Engineer: This site on NrdH-redoxin, from Gammaproteobacteria, mixes aromatic and aliphatic patches with charges of both signs. A nanobody has to cover the greasy parts without stranding a charge.

The target is: MKKLILVSLVILLYQKWGVIDSYFNPLPDYSQAHDGQVILYSTEWCGYCKKTRALLNENNIAFYEYDIEKSEEGNAQHKKLGGRGVPVLLINGEVIKGYNPTRILALANKL

The starting nanobody is: QVQLVESGGGLVQAGGSLRLSCAASGFTKPVWRMEWYRQAPGKEREGVALIFDSGHGTRYADSVKGRFTISRDNAKNTVYLQMNSLKPEDTAVYYCNVLTFDGGYDAEDYWGQGTQVTVSA

A model of the two together, with the target as the first chain:
């Protein structure tokens, strides 16, 4: 009885290893290197990146921008945050994938 | 009916060279980024090299800089990985990854089945 319970617990821990690892390895907060500003991961040609810049500028929200095609650091950060396309934003420790003006403004307002 | 066909893997002695190819077809959106990944037995998959369609950048893992070169033939819609000065540590299954993106919101990535590269001492 006790040995079967122990073996079952070990099997459950192995099955949950990926979830356990994610609790101990959270996504980095790259904004600390940029005074806690909004970080925008973008390209020059991306239409929604242009809309995102316009949104931030119209609302006087300071941001640091990485062009992920030109910046090695920006490319690496974009990948680490789970980015596939652009834009991607990091605001107050949270990742926004794509153009989402309501959420962008809500998160930026908390800075 | 998106297809990615990797080729060019095999067995080679240390110091040798191989050229991997990944032929891509069947996409309905522009190919934006093509990438090579590798996974050795018992290790996590790692990025090796990438190339953007824009031509603005190639990137390499530190472990392969100066030895590997990624290139693209747009006429054949094919990406290549030239691997020189191969080491036993380069032994892995190499995967092609293609990311489509047109500047909208939806990016889609596709993976090849992999090609084995084995580098003997």
């Amino acid at each position: 009885m006790k040995k079967l319970i122990l073996v079952s617990l070990v099997i459950l821990l192995y099955q949950k290893w990926g979830v356990i690892d994610s609790y101990f390895n959270p996504l980095p907060d790259y904004s600390q290197a940029h005074d806690g500003q909004v970080i925008l991961y973008s390209t020059e040609w991306c239409g929604y990146c242009k809309k995102t810049r316009a949104l931030l500028n119209e609302n006087n929200i300071a941001f640091y921008e990485y062009d992920i095609e030109k910046s090695e650091e920006g490319n690496a950060q974009h990948k680490k945050l789970g980015g596939r396309g652009v834009p991607v934003l990091l605001i107050n420790g949270e990742v926004i994938k794509g153009y989402n003006p309501t959420r962008i403004l809500a998160l930026a307002n908390k800075l | 009916q998106v297809q990615l066909v990797e080729s060019g893997g095999g067995l080679v002695q240390a110091g040798g060279s191989l050229r991997l190819s990944c032929a891509a077809s069947g996409f309905t959106k522009p190919v934006w980024r093509m990438e090579w990944y590798r996974q050795a037995p018992g290790k996590e998959r790692e990025g090796v090299a990438l190339i953007f369609d824009s031509g603005h950048g190639t990137r390499y893992a530190d472990s392969v800089k100066g030895r590997f070169t990624i290139s693209r033939d747009n006429a054949k819609n094919t990406v290549y990985l030239q691997m020189n000065s191969l080491k036993p540590e380069d032994t892995a299954v190499y995967y092609c990854n293609v990311l489509t993106f047109d500047g909208g919101y939806d990016a889609e990535d596709y993976w090849g089945q992999g090609t084995q590269v084995t580098v003997s001492a």

Analyst: Structures and binding changes here all come from a model's prediction of each interface, with nothing measured. Numbering is sequential along each chain, not by an antibody scheme.

At the start, the binder's W32 and F101 lie against target W45 and V86, while its W32 and S54 hydrogen-bond to target E69. Binder E35, K65 and D109 form salt bridges with target K79, E72 and R84, respectively. Each step makes replacements in the reference, the best design so far.

Engineer: What do G103D, G104F and E108H do in CDR3?

Analyst: They are predicted to weaken binding. The glycines only graze the target around Y48, and E108 brushes target R84. The variant has no reliable pose, so the contacts cannot identify a cause.

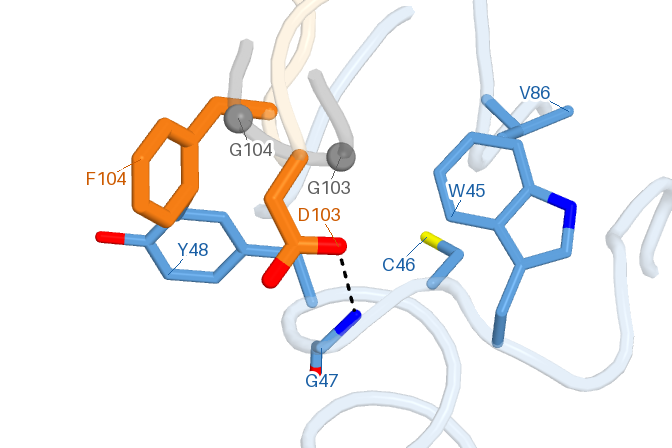
G104F and G103D near target W45, Y48 and V86, with old side chains gray, new ones orange and target residues blue. Dashes in these pictures mark polar contacts in a single prediction; the description keeps to bonds found in a majority of the models.

Engineer: And L50H in CDR2, with L99W in CDR3?

Analyst: Predicted binding is essentially unchanged. H50 hydrogen-bonds to target N75 and K79, which leucine hardly reaches, and W99 rests against target R84 as L99 does. Losses elsewhere, including the binder's K65 salt bridge, may offset the gains. The reference stays.

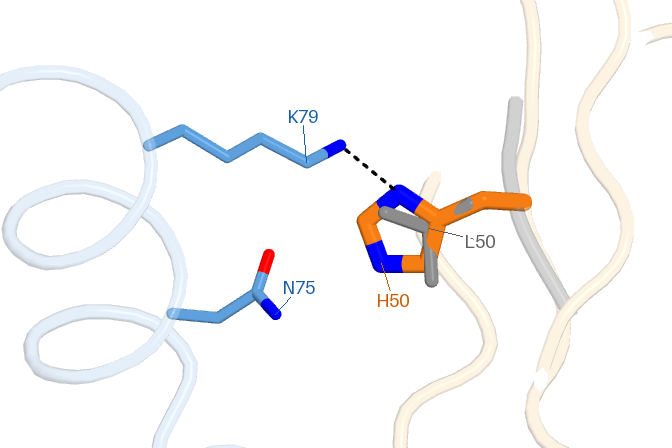
L50H beside target N75 and K79.

Engineer: How about L50Y and S54R in CDR2, plus F101N in CDR3?

Analyst: That variant is less likely to bind, by the model, and cannot be placed with confidence. It removes the serine that bonds to target E69 and the phenyl ring covering target W45, G85 and V86. Either loss could matter, as could the larger residue at 50.

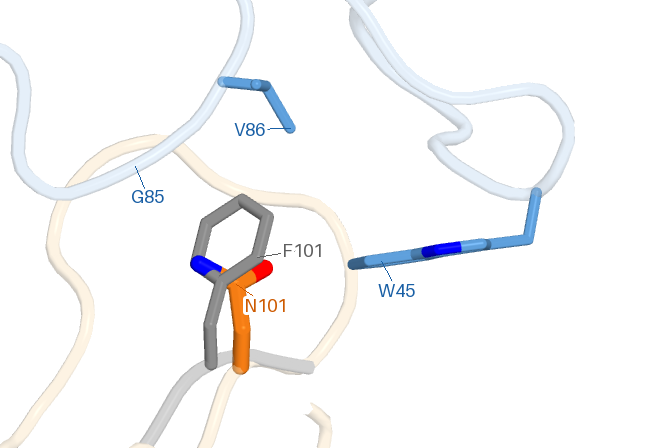
F101N with target W45, G85 and V86.

Engineer: What about F101H, with K29L in CDR1?

Analyst: The pair is predicted to weaken binding. Neither residue at 29 holds a contact. H101 keeps target W45 but lets go of G85 and V86, which the binder's Y105 takes up. I infer that a smaller, polar ring covers this patch less well.

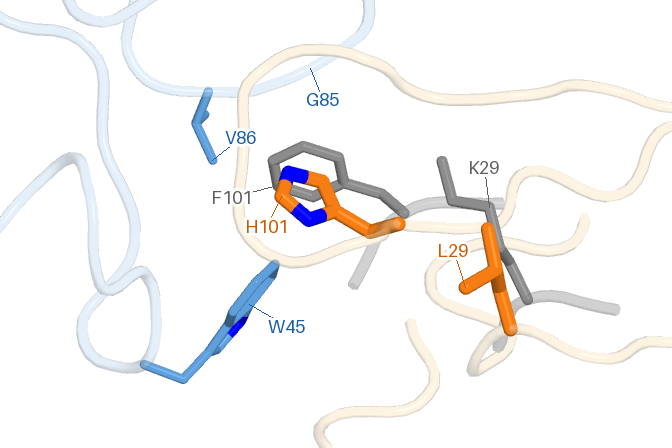
F101H and K29L, shown with target W45, G85 and V86.

Engineer: Suppose CDR3 takes G103H and Y105E.

Analyst: Predicted binding weakens. Both original residues make only glancing contact, near target Y48, and no dependable pose emerges for the variant. A charge may suit this aromatic neighborhood poorly, but that is conjecture.

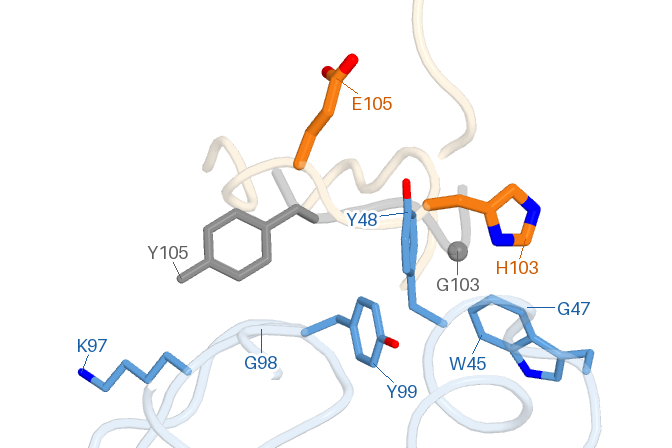
Y105E and G103H near target W45, Y48, K97 and Y99.

Engineer: And L99I with G104M, in the same loop?

Analyst: The model finds it about as likely to bind. Methionine lies against target Y48, which glycine only skims, but I99 draws back from target R84 and the binder's K65 bridge disappears. These may cancel, and the starting design remains the reference.

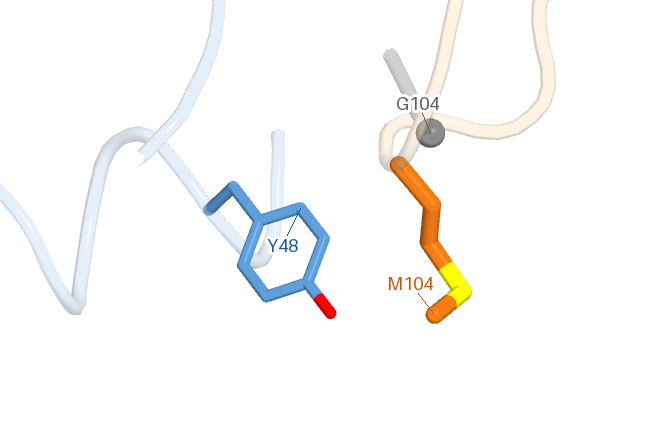
G104M beside target Y48.

Engineer: What happens with L50E, Y105F and D109E?

Analyst: They are predicted to strengthen binding, and this becomes the reference. In place of a barely engaged leucine, E50 forms a salt bridge with target K79 and a hydrogen bond to N75, a natural match for that polar, positive spot. F105 settles against target Y48, and CDR2 gains contacts along target I68 to S71. Against that, E109 loses the aspartate's bridge to target R84, and the binder's K65 bridge goes too. No one replacement can take the credit.

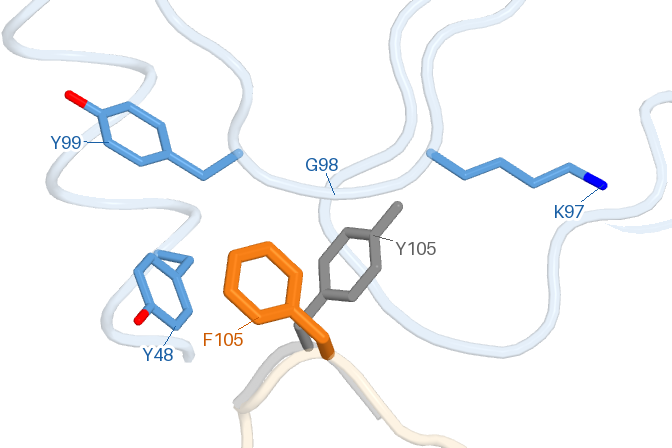
Y105F with target Y48, K97, G98 and Y99.

Engineer: From there, what do F52Y in CDR2 and G104Y in CDR3 do?

Analyst: The design is more likely to bind, by the model, and both carry forward. Y52 keeps the ring contact with target I68 and E69, while its hydroxyl bonds to N75. Y104 puts a ring against target G47 and Y48, where glycine offers almost nothing, and the binder's G103 backbone bonds to those same residues. Both loops appear to fit more closely.

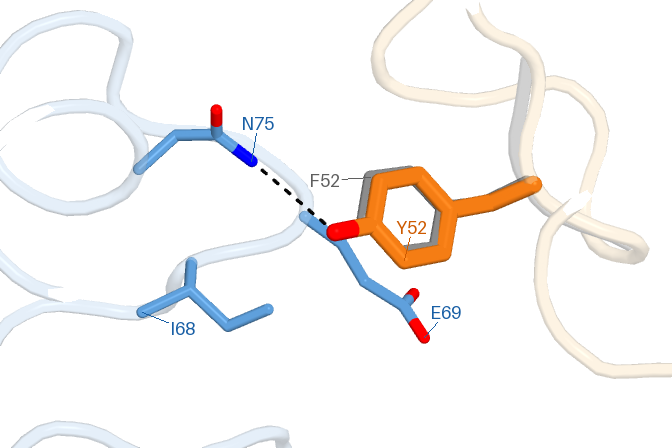
F52Y among target I68, E69 and N75.

Engineer: And D53A in CDR2, with G103P?

Analyst: This step is predicted to strengthen binding, giving a new reference. Alanine makes no lasting contact, but it removes a negative charge close to target E69. Proline trades glycine's backbone hydrogen bonds for contact with the target's Y48 ring. Binder Y104 now hydrogen-bonds to that tyrosine, and F105 reaches target R84. Less repulsion and a stiffer loop are both plausible explanations.

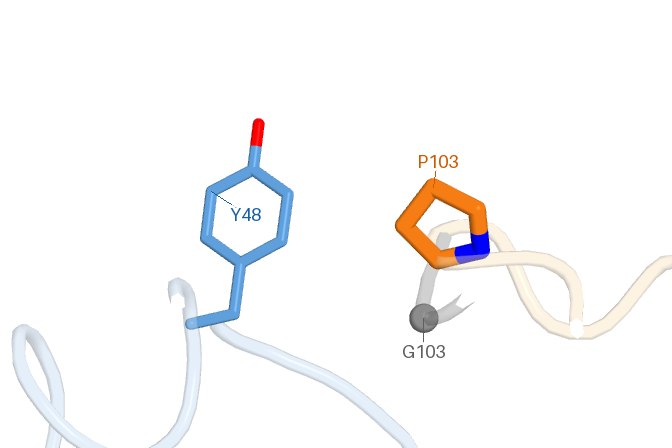
G103P beside target Y48, with the old binder superimposed on the new pose.

Engineer: What if P103G comes with Y104D?

Analyst: Predicted binding weakens sharply. Glycine only skims target W45 through Y48. D104 still touches target Y48, but the tyrosine's hydrogen bond is gone, and binder F105 leaves target R84. I infer that rings suit this surface better than a flexible backbone beside a carboxylate.

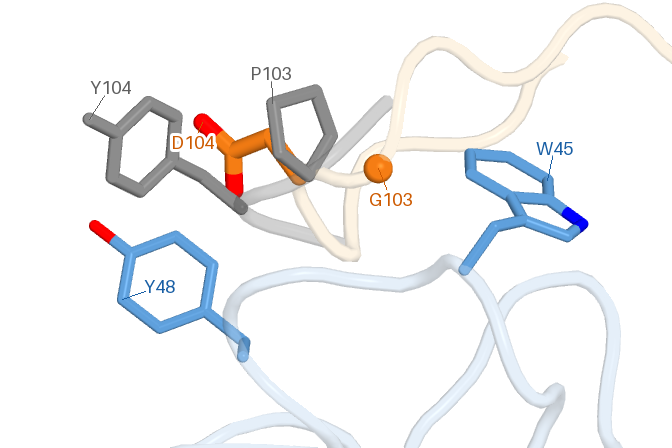
P103G and Y104D near target W45 and Y48, with the old binder superimposed on the new pose.

Engineer: How does E50T with F105V fare?

Analyst: It is far less likely to bind, by the model, which finds no trustworthy pose. In the reference, F105 lies along target R84 to V88 and against K97 and G98. Valine is probably too short to span that surface, and threonine cannot replace the salt bridge to target K79.

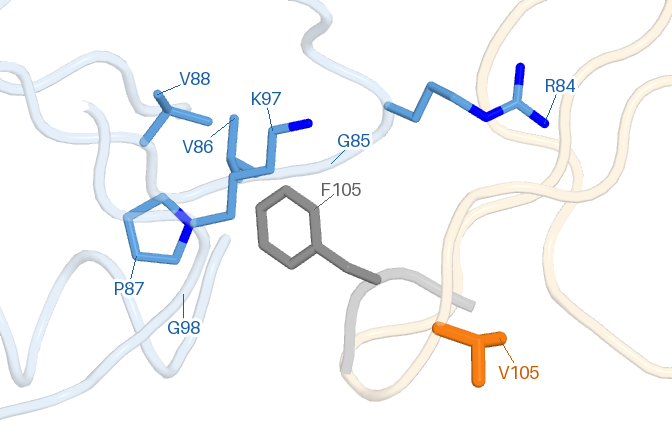
F105V against target R84 to V88, K97 and G98, with the variant superimposed on the earlier pose.

Engineer: And E50L with E109D, both the starting residues?

Analyst: They are predicted to weaken binding greatly. In the reference, E50 pairs with target K79, and E109 by now bridges to target R84. Leucine has no charge and aspartate has less reach, though the variant's pose is too uncertain to show what gives way. Residues that serve at the start evidently need not suit the remodelled loops.

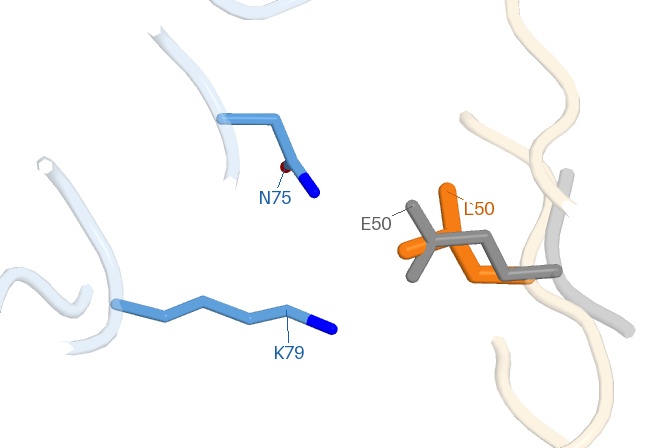
E50L beside target N75 and K79.

Engineer: What about Y52L and F105I?

Analyst: By the model, binding becomes much less likely, and no pose is convincing. Leucine cannot make Y52's hydrogen bond to target N75, and branched isoleucine lacks F105's flat face for the target surface around G85 and G98. Hydrophobicity alone seems insufficient at one or both positions.

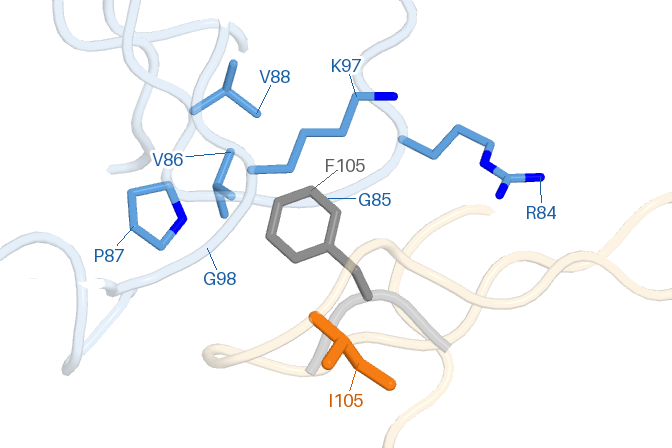
F105I with target R84 to V88, K97 and G98.

Engineer: Take E108L and E109M, in CDR3.

Analyst: Predicted binding falls steeply, and the placement is unresolved. E108 hardly meets target R84, whereas E109 forms a salt bridge with it. Removing both acids probably leaves that arginine without a partner.

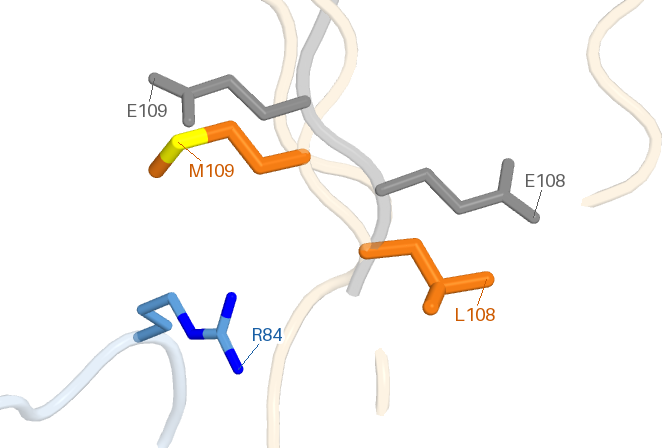
E109M and E108L near target R84.

Engineer: And F101Y with F105L?

Analyst: The pair is predicted to weaken binding substantially. Y101 keeps target W45 but loses V86. L105 holds target K97 and G98, giving up the whole stretch from R84 to V88. Binder W32 also leaves target V86, and Y104 loses its hydrogen bond. The hydrophobic center looks much less well covered.

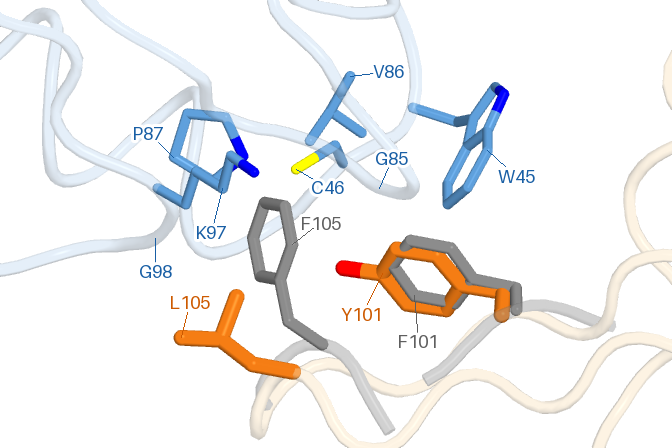
F105L and F101Y with target W45, V86, P87, K97 and G98.

Engineer: What if F101Y comes with Y52G instead?

Analyst: That is far less likely to bind, by the model. The pose shifts, and Y101 touches target W45, C46 and V86, so tyrosine can reach this patch. Glycine, however, gives up Y52's hold on target I68 and N75, and binder W32 loses its bond to target E69. The missing ring at 52 may let the binder slide.

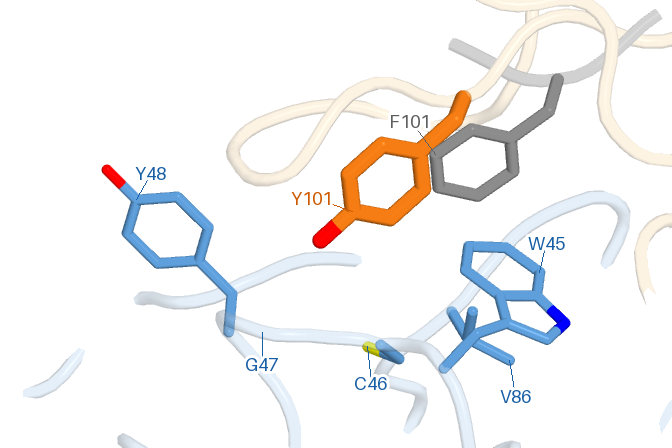
F101Y among target W45, C46, Y48 and V86.

Engineer: And Y52E with F101W?

Analyst: A large weakening is predicted, with no credible pose. Glutamate would put a negative charge where Y52's ring lies against target E69. Tryptophan may be too bulky for F101's place by target W45 and V86. Both explanations are inferences.

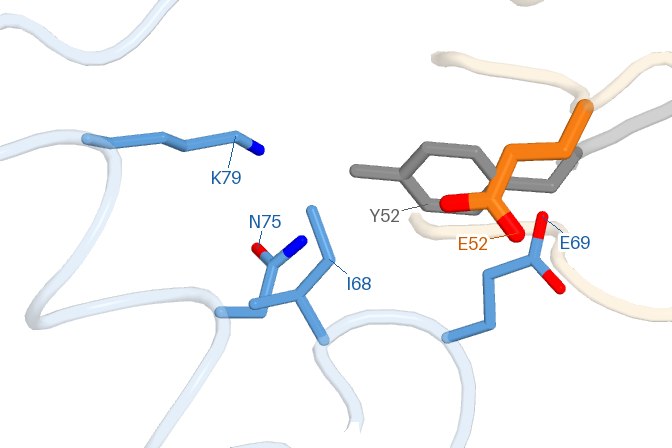
Y52E with target I68, E69, N75 and K79.

Engineer: What do Y52H, F105R and E109F do together?

Analyst: They make binding much less likely, by the model, and leave the pose undetermined. Histidine shortens the reach toward target N75, arginine would bring positive charge near target R84 and K97, and phenylalanine cannot keep E109's salt bridge. Their shares cannot be separated.

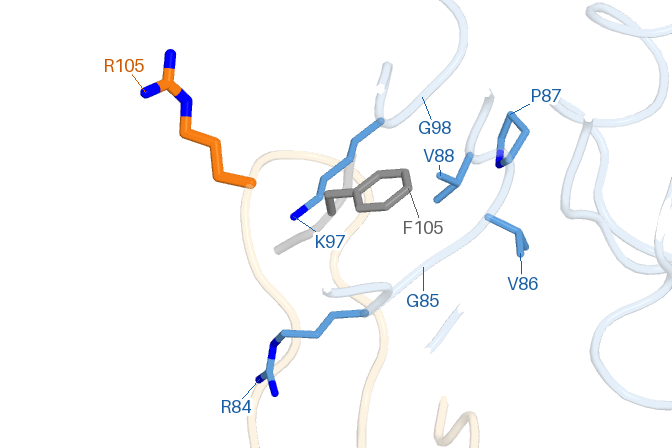
F105R against target R84 to V88, K97 and G98, with the variant superimposed on the earlier pose.

Engineer: And F105Y with E108I?

Analyst: They are predicted to weaken binding severely. Y105 gains hydrogen bonds to the backbone of target R84 and G85 but loses V86 and P87, while binder Y104 loses its bond to target Y48. I108, like the glutamate, only brushes target R84. The hydroxyl may displace the ring, or the lost charge may matter; the contacts do not settle it.

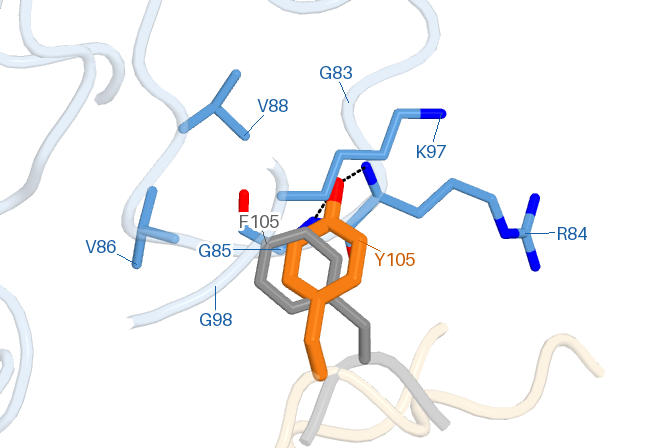
F105Y with target R84, G85, V86, V88, K97 and G98.

Engineer: Which design comes out best overall?

Analyst: The reference carrying L50E, F52Y, D53A, G103P, G104Y, Y105F and D109E. It has a confidently modelled interface and is predicted to bind far more strongly than the start.

Its sequence is: QVQLVESGGGLVQAGGSLRLSCAASGFTKPVWRMEWYRQAPGKEREGVAEIYASGHGTRYADSVKGRFTISRDNAKNTVYLQMNSLKPEDTAVYYCNVLTFDPYFDAEEYWGQGTQVTVSA

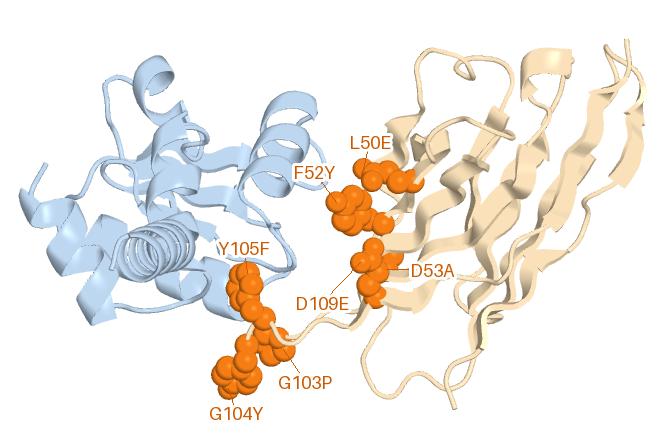
The final complex, with the target pale blue, the binder pale orange and side chains that differ from the start as orange spheres.

Engineer: So what does this target want from a binder?

Analyst: The predictions favor an aromatic center with matched polar groups around it, though replacements always come in groups, so each preference is inferred. Binder W32 and F101 cover target W45 and V86. F105 supplies a flat, nonpolar ring along target R84 to V88, K97 and G98, while P103 and Y104 fit against target Y48.

Around them, the predictions favor glutamates at binder 50 and 109 for target K79 and R84, and a tyrosine at 52 that lies against target I68 and bonds to N75. Binder W32 and S54 donate hydrogen bonds to target E69, and R59 pairs with target E72 and bonds to the neighboring backbone.

They argue against acids at binder 52 or 53, near target E69, and against removing the acids that face target K79 and R84. They also disfavor exchanging the fitted rings at 52, 101, 104 and 105 for smaller or charged side chains, or assuming that another aromatic will serve as well.